Researcher: The target is copper resistance protein CopC from Hyphomicrobiales: MLRVFSVMVGASLLVSTALAHSSKEGTMPEDGAVLEVAPAEISILFDEAATLTRVALTHSHGDVSDETRLDAPRDATDAATLEAPDLGPGTYTVDWRALSSDGHPVNGSFSYTVTGD

The starting binder is a nanobody, numbered sequentially along its chain: QVQLVETGGGLVQPGGSLKLSCAASGSISSFYMVGWYRQAPGKQRELVATMKSDGSTHSEDSVKGRFTISRDNAKNTVYLQMNSLKPEDTAVYYCNAIYLGPSLIRYWGQGTQVTVSS

This is the structural model for those sequences.
Amino acid sequence: MLRVFSVMVGASLLVSTALAHSSKEGTMPEDGAVLEVAPAEISILFDEAATLTRVALTHSHGDVSDETRLDAPRDATDAATLEAPDLGPGTYTVDWRALSSDGHPVNGSFSYTVTGD
Amino acid sequence: QVQLVETGGGLVQPGGSLKLSCAASGSISSFYMVGWYRQAPGKQRELVATMKSDGSTHSEDSVKGRFTISRDNAKNTVYLQMNSLKPEDTAVYYCNAIYLGPSLIRYWGQGTQVTVSS
């Protein structure tokens, strides 16, 4: 007697957990932070050494949104600090990609809001 | 103003062991992360091992299973136990610490030389 039960559910769960878990240790500013003044620097902390390969900052205010590529250090590091522009009030969303020291690609996103007052 | 001072470096034969110490002038329990980097001549500085404030550790693949990071909060000291040493482990070893205040601050020691040679 063949047991044919529910294969579809297990596959979905495996895909969703791998990317969310891998290297998102923390950021400065913290994700969701609300600041009066745009920070001059942002930092991304890693569980293991990683080299940033791309960092994009999207600034949104009202209906206007612009993306800027940030210069990132090319060293493998446990914490990377980048200069960040002051683009005025609005929401700053940082999307980043990195390569861990063992060769795995990792990525993440965080945001902070600048009030300007 | 945190000072980190490494000791325990030296000359050792392949297969030997060394234990590095890093004494901190401030409380190491207040750091987000402490760790060890190394730099061989003509190479970029590379991460070796880290320990977060919650005690979780990471060792890079090149040293995993051979090197162990630990700490003693009462002595404000971080350790690196290095076993099964190889010539490619020859480098200056730097202690470092990360403090998260309004911004990220990284502190470095002056380094201690490890030479693995017959």

Modeller: All structures and mutation effects here come from computational prediction, not measurement.

Researcher: In the first round, the binder gets asparagine in place of Tyr32 and tyrosine in place of Ile98. Is that expected to increase affinity?

Modeller: No; a large decrease is expected. Originally, Tyr32 in CDR1 rests against target Leu45, while Ile98 in CDR3 grazes target Leu45, Asp78 and Ala79. The variant cannot be placed reliably, so contacts don't explain the loss. The starting design remains the current lead.

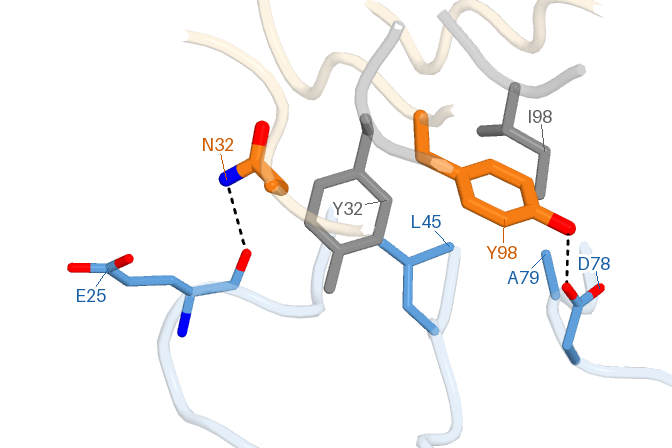
Asparagine in place of Tyr32 and tyrosine in place of Ile98 near target Leu45 and Asp78, with old side chains gray, new ones orange and target residues blue. Only one of the repeated predictions is pictured each time, with dashes for its possible hydrogen bonds; some don't hold up in repeat predictions, and the text doesn't count them.

Researcher: True or false: arginine in place of Lys52, with phenylalanine in place of Leu100, would outperform the current lead.

Modeller: False, it is predicted to underperform badly. Lys52 in CDR2 forms a salt bridge with target Asp47, and Leu100 in CDR3 leans on target Met28. The mutations preserve charge and hydrophobicity, yet no dependable complex emerges.

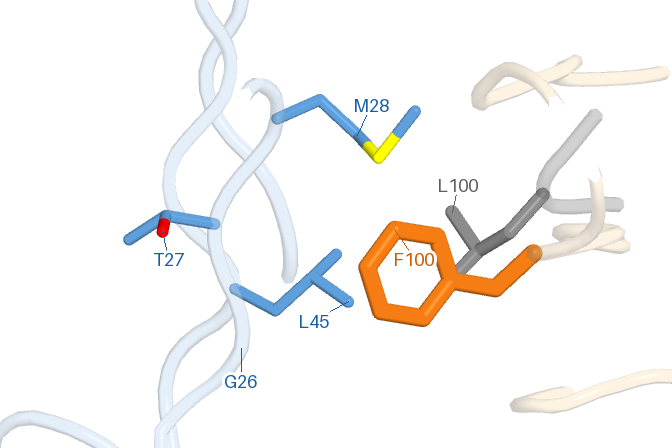
Phenylalanine in place of Leu100, near target Thr27, Met28 and Leu45.

Researcher: Judge phenylalanine in place of Tyr32 with arginine in place of Pro102: does predicted binding drop?

Modeller: No, it holds about steady, and the current lead stays. Phe32 keeps the contact with target Leu45, suggesting that the tyrosine hydroxyl is dispensable. In CDR3, Arg102 only brushes target Met28, as proline does.

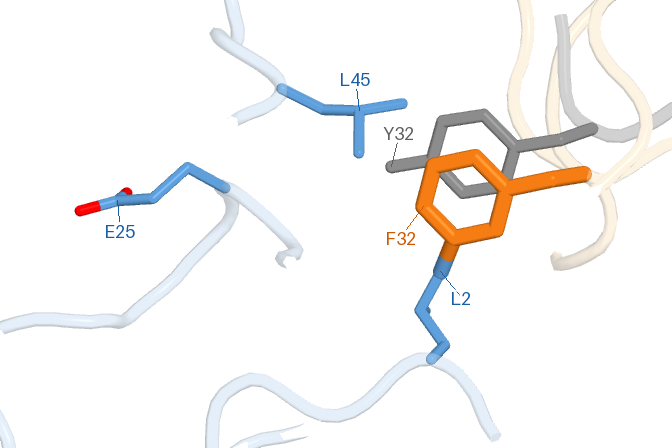
Phenylalanine in place of Tyr32, near target Glu25 and Leu45.

Researcher: Do methionine in place of Lys52 and threonine in place of His58 tighten or loosen the modelled complex?

Modeller: They loosen it greatly, leaving its arrangement uncertain. Neutral methionine cannot keep the salt bridge to target Asp47, and threonine lacks the CDR2 histidine ring that lies against target Glu48. Either loss could matter.

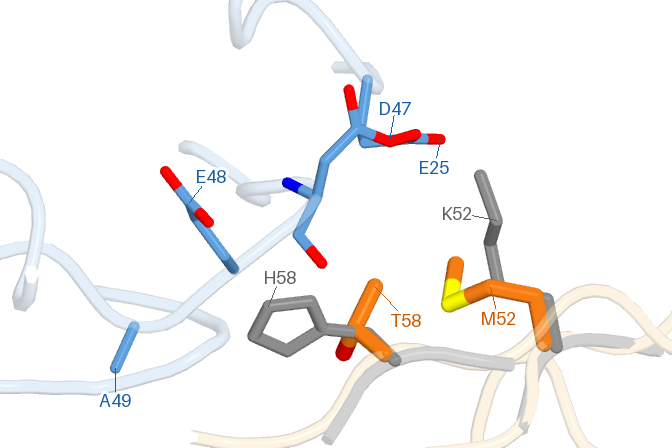
Methionine in place of Lys52 and threonine in place of His58, overlaid on the earlier pose near target Asp47 and Glu48.

Researcher: Is predicted binding enhanced by isoleucine in place of Lys52, aspartate in place of Asn96 and leucine in place of Pro102?

Modeller: No, sharply diminished, with no trustworthy placement. The positive partner of target Asp47 disappears again, and Asn96, which skims target Asp78 from CDR3, becomes negative. Both changes plausibly suit this acidic surface poorly.

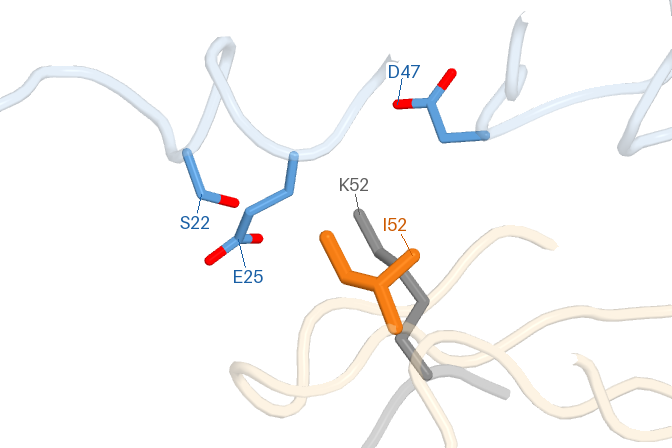
Isoleucine in place of Lys52, near target Glu25 and Asp47.

Researcher: Are isoleucine in place of Leu100 and methionine in place of Leu104 expected to increase affinity?

Modeller: No; a steep decrease is expected. In CDR3, Leu100 meets target Met28, and Leu104 covers Ser43 and Leu45 on a target strand. The variant has no reliable fit despite staying hydrophobic, so side-chain shape may matter.

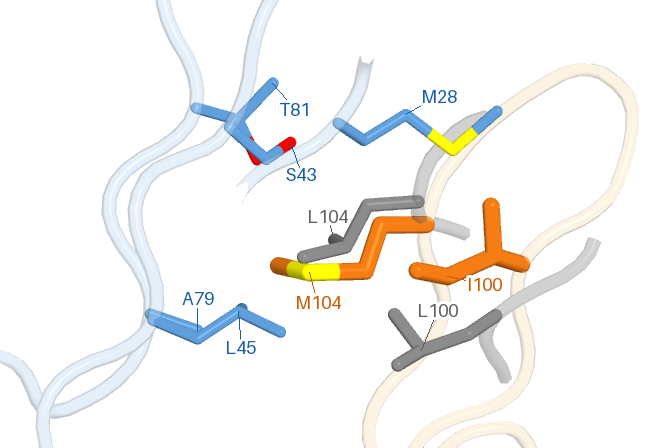
Isoleucine in place of Leu100 and methionine in place of Leu104, near target Met28, Ser43 and Leu45.

Researcher: True or false: aspartate in place of Thr50, with tryptophan in place of Arg106, would beat the current lead.

Modeller: False, it is predicted to fall far behind, without a settled position. Thr50 in CDR2 touches target Asp78. Arg106 in CDR3 forms a salt bridge with that aspartate and hydrogen bonds with target Thr77 and the Ala79 backbone. Adding negative charge there while removing positive charge is probably unfavorable.

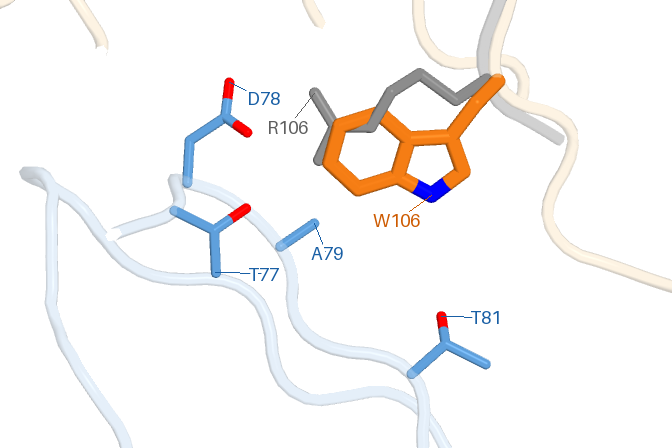
Tryptophan in place of Arg106, overlaid on the earlier pose near target Thr77, Asp78 and Ala79.

Researcher: Judge glutamine in place of Tyr32 with tryptophan in place of Leu104: does predicted binding drop?

Modeller: Yes, it drops heavily. Both original residues contact target Leu45. Tryptophan might crowd that strand, but the complex is too uncertain to tell.

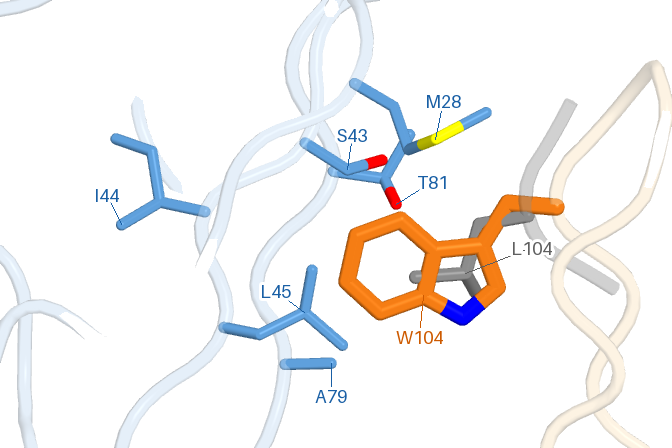
Tryptophan in place of Leu104, overlaid on the earlier pose near target Ser43 and Leu45.

Researcher: Do asparagine in place of Thr50, arginine in place of Lys52 and leucine in place of Pro102 tighten or loosen the modelled complex?

Modeller: They tighten it, and this becomes the current lead. Asn50 hydrogen bonds to target Asp78, which threonine merely rests against. Arg52 keeps the salt bridge to target Asp47, and Leu102, like proline, hardly reaches target Met28. Pairing an amide with the carboxylate may help, though no mutation is isolated.

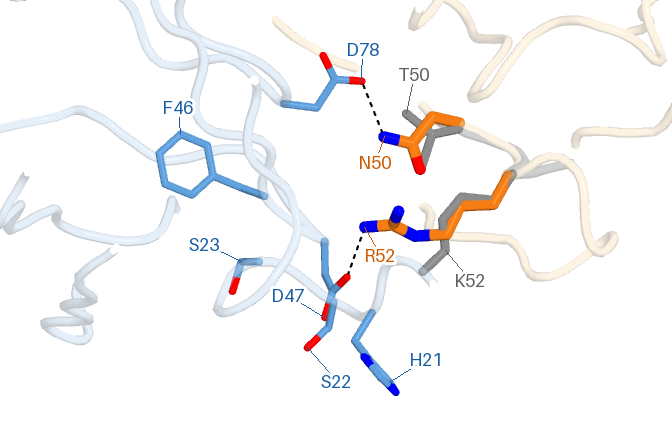
Asparagine in place of Thr50 and arginine in place of Lys52 near target Asp47 and Asp78, with the old binder overlaid on the new pose.

Researcher: Is predicted binding enhanced by alanine in place of His58 and tyrosine in place of Leu104?

Modeller: No, greatly diminished, with no credible docking. Alanine removes the ring lying against target Glu48, and tyrosine may be too bulky beside target Ser43 and Leu45.

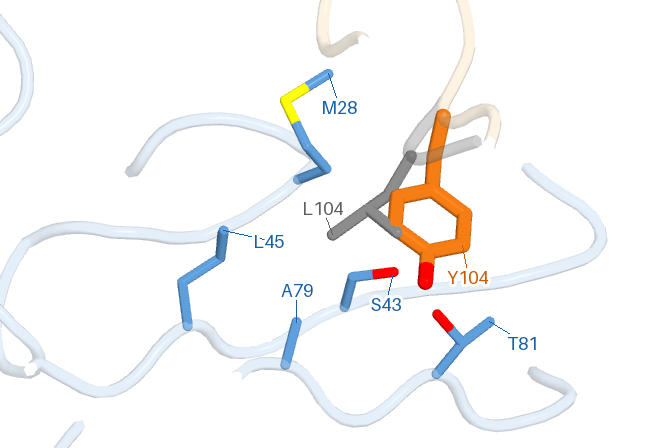
Tyrosine in place of Leu104, overlaid on the earlier pose near target Ser43 and Leu45.

Researcher: Are arginine in place of Met33 and serine in place of Leu104 expected to increase affinity?

Modeller: No; a large decrease is expected. Met33 in CDR1 sits against target Asp78, and Leu104 against target Ser43 and Leu45. Two hydrophobic side chains turn polar together, but without a reliable structure the cause stays open.

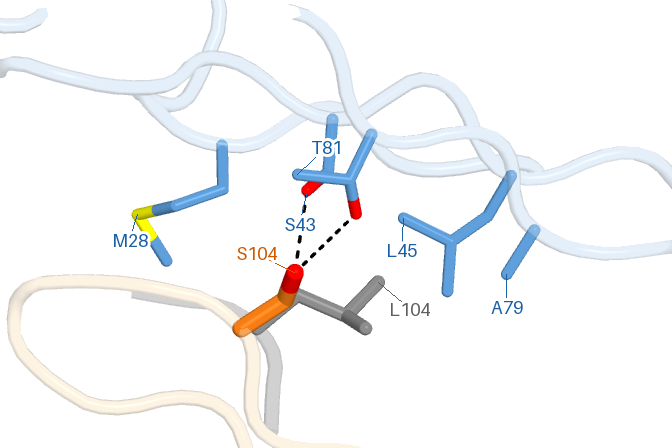
Serine in place of Leu104, near target Ser43, Leu45 and Thr81.

Researcher: True or false: phenylalanine in place of Ile98, with serine in place of Leu104, would outperform the current lead.

Modeller: True, it is predicted to outperform it, and both mutations carry forward. Phe98 presses on target Ala79, which isoleucine only grazes. Ser104 trades leucine's packing for hydrogen bonds to target Ser43 and, through its own backbone, target Glu41. Binder Leu102 settles against target Met28, while Arg106 loses its bond to target Thr77. Since Ser104 also appears in the previous round, its effect may depend on its neighbors, with the ring perhaps replacing lost packing.

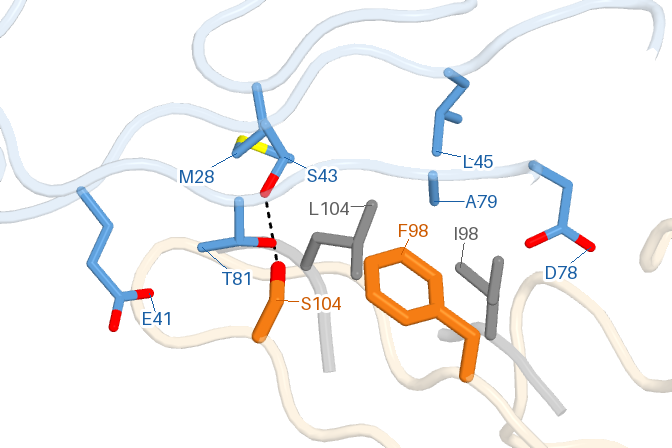
Phenylalanine in place of Ile98 and serine in place of Leu104, near target Glu41, Ser43 and Ala79.

Researcher: Judge asparagine in place of Tyr32 with arginine in place of Met33: does predicted binding drop?

Modeller: No, it climbs, making this the current lead. Asn32 still touches target Leu45. Arg33 keeps methionine's contact with target Asp78 and adds three on the target: a salt bridge to Glu25, packing against Leu45 and a hydrogen bond to the Phe46 backbone. Binder Arg52 shifts its hydrogen bond from that backbone to target Asp47's, and the binder's Ser53 backbone bonds to Glu25. Both mutations appear in earlier losing variants, so context evidently matters.

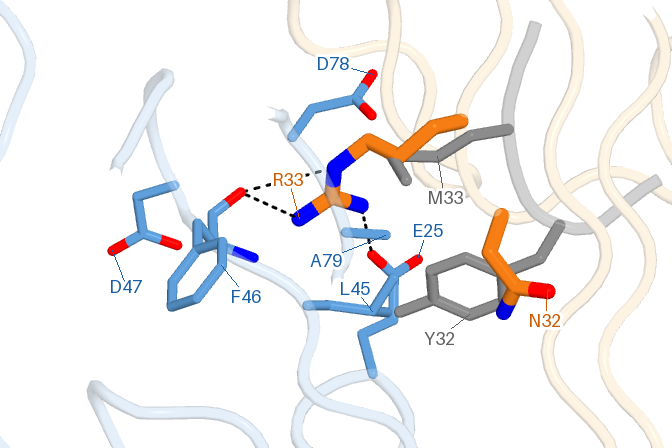
Asparagine in place of Tyr32 and arginine in place of Met33, near target Glu25, Leu45 and Phe46.

Researcher: Do lysine in place of Arg52 and asparagine in place of His58 tighten or loosen the modelled complex?

Modeller: They loosen it. Lys52 makes a salt bridge with target Asp47 but lacks arginine's bond to its backbone, and Asn58 still meets target Glu48. The cost may lie nearby: binder Ser53 loses its backbone bond to target Glu25, and framework Glu60 its bonds to target Ala49 and Ser101.

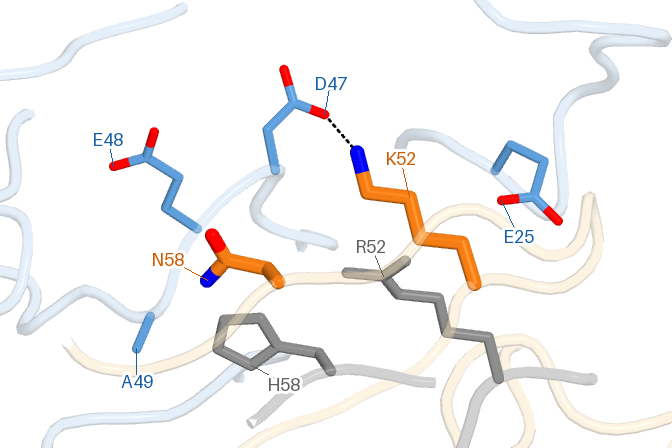
Lysine in place of Arg52 and asparagine in place of His58, near target Asp47 and Glu48.

Researcher: Is predicted binding enhanced by serine in place of Arg52, tyrosine in place of Phe98 and glutamine in place of Gly101?

Modeller: No, strongly diminished. Tyr98 retains the ring's packing and adds hydrogen bonds to target Ser43 and Thr81, while CDR3 position 101 still only brushes target Met28. But short Ser52 loses hold of target Asp47, and binder Asn32, Arg33 and Ser53 each shed a contact. Those losses apparently outweigh the new bonds.

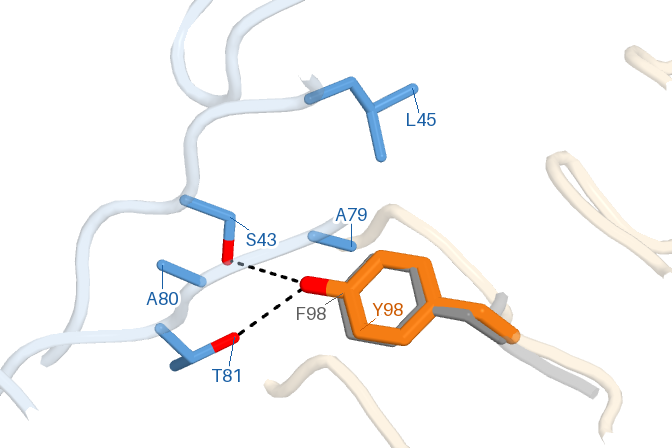
Tyrosine in place of Phe98, near target Ser43, Leu45 and Thr81.

Researcher: Are alanine in place of Leu100, lysine in place of Ser104 and valine in place of Arg106 expected to increase affinity?

Modeller: No; a severe decrease is expected, with no clear binding arrangement. In the current lead, Leu100 spans target Thr27, Met28, Ser43 and Leu45, probably too much for alanine to cover. The variant also gives up the serine bonded to target Ser43 and the arginine paired with target Asp78.

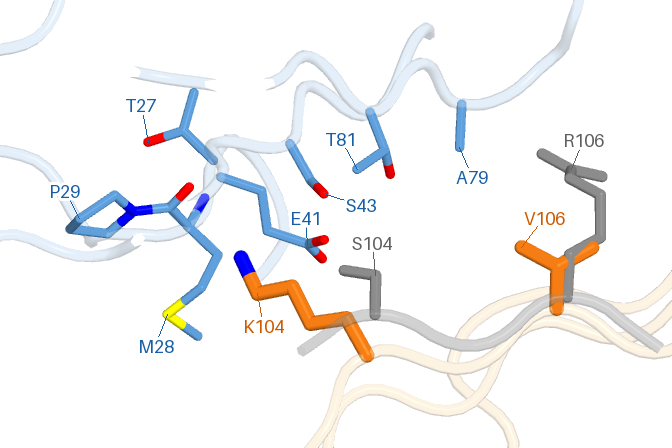
Lysine in place of Ser104 and valine in place of Arg106, overlaid on the earlier pose near target Glu41, Ser43 and Ala79.

Researcher: True or false: phenylalanine in place of Leu100, with leucine in place of Ser103, would beat the current lead.

Modeller: False, it is predicted to do far worse. Phe100 touches the same target residues as leucine, and CDR3 position 103 still skims target Glu41. Binder Ser104 gains contact with target Thr81, but binder Ser53 loses its bonds to target Glu25 and Leu102 its packing against target Met28. The added bulk may shift the binder.

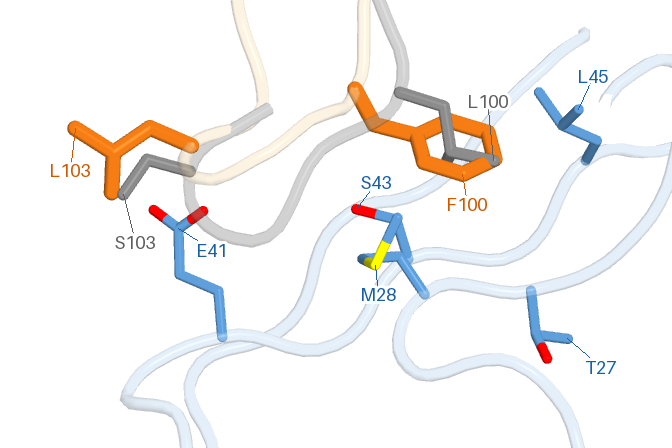
Phenylalanine in place of Leu100 and leucine in place of Ser103, near target Met28, Glu41 and Leu45.

Researcher: Which design is best overall?

Modeller: The one combining rounds nine, twelve and thirteen, predicted to bind far better than the start: QVQLVETGGGLVQPGGSLKLSCAASGSISSFNRVGWYRQAPGKQRELVANMRSDGSTHSEDSVKGRFTISRDNAKNTVYLQMNSLKPEDTAVYYCNAFYLGLSSIRYWGQGTQVTVSS

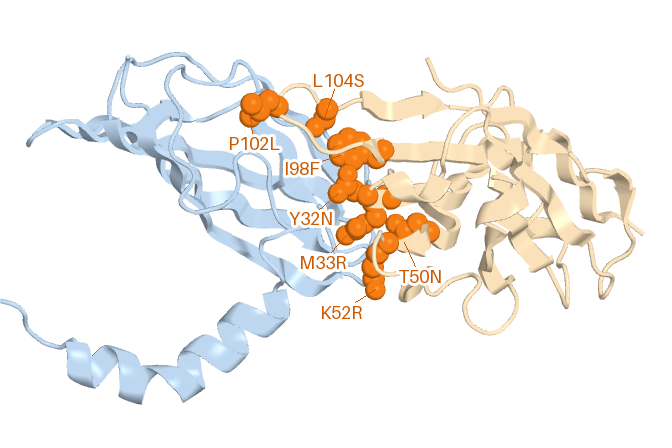
The final complex, with the target pale blue, the binder pale orange and side chains that differ from the start as orange spheres.

Researcher: What does this target want from a binder?

Modeller: The predictions favor positive charges and hydrogen-bond donors facing its acidic loops: binder Arg33 and Ser53 at target Glu25, Arg52 at target Asp47, and Asn50, Arg106 and framework Tyr37 at target Asp78. They also favor hydrophobic CDR3 residues, Phe98, Leu100 and Leu102, across target Met28, Leu45 and Ala79, with a small polar Ser104 at target Ser43 when Phe98 is present.

They disfavor variants that remove the binder's positive charge at 52 or 106, add acids near target Asp78, enlarge binder position 104, or replace its Leu100 or His58. Every round changes several residues, so these preferences are inferences about combinations.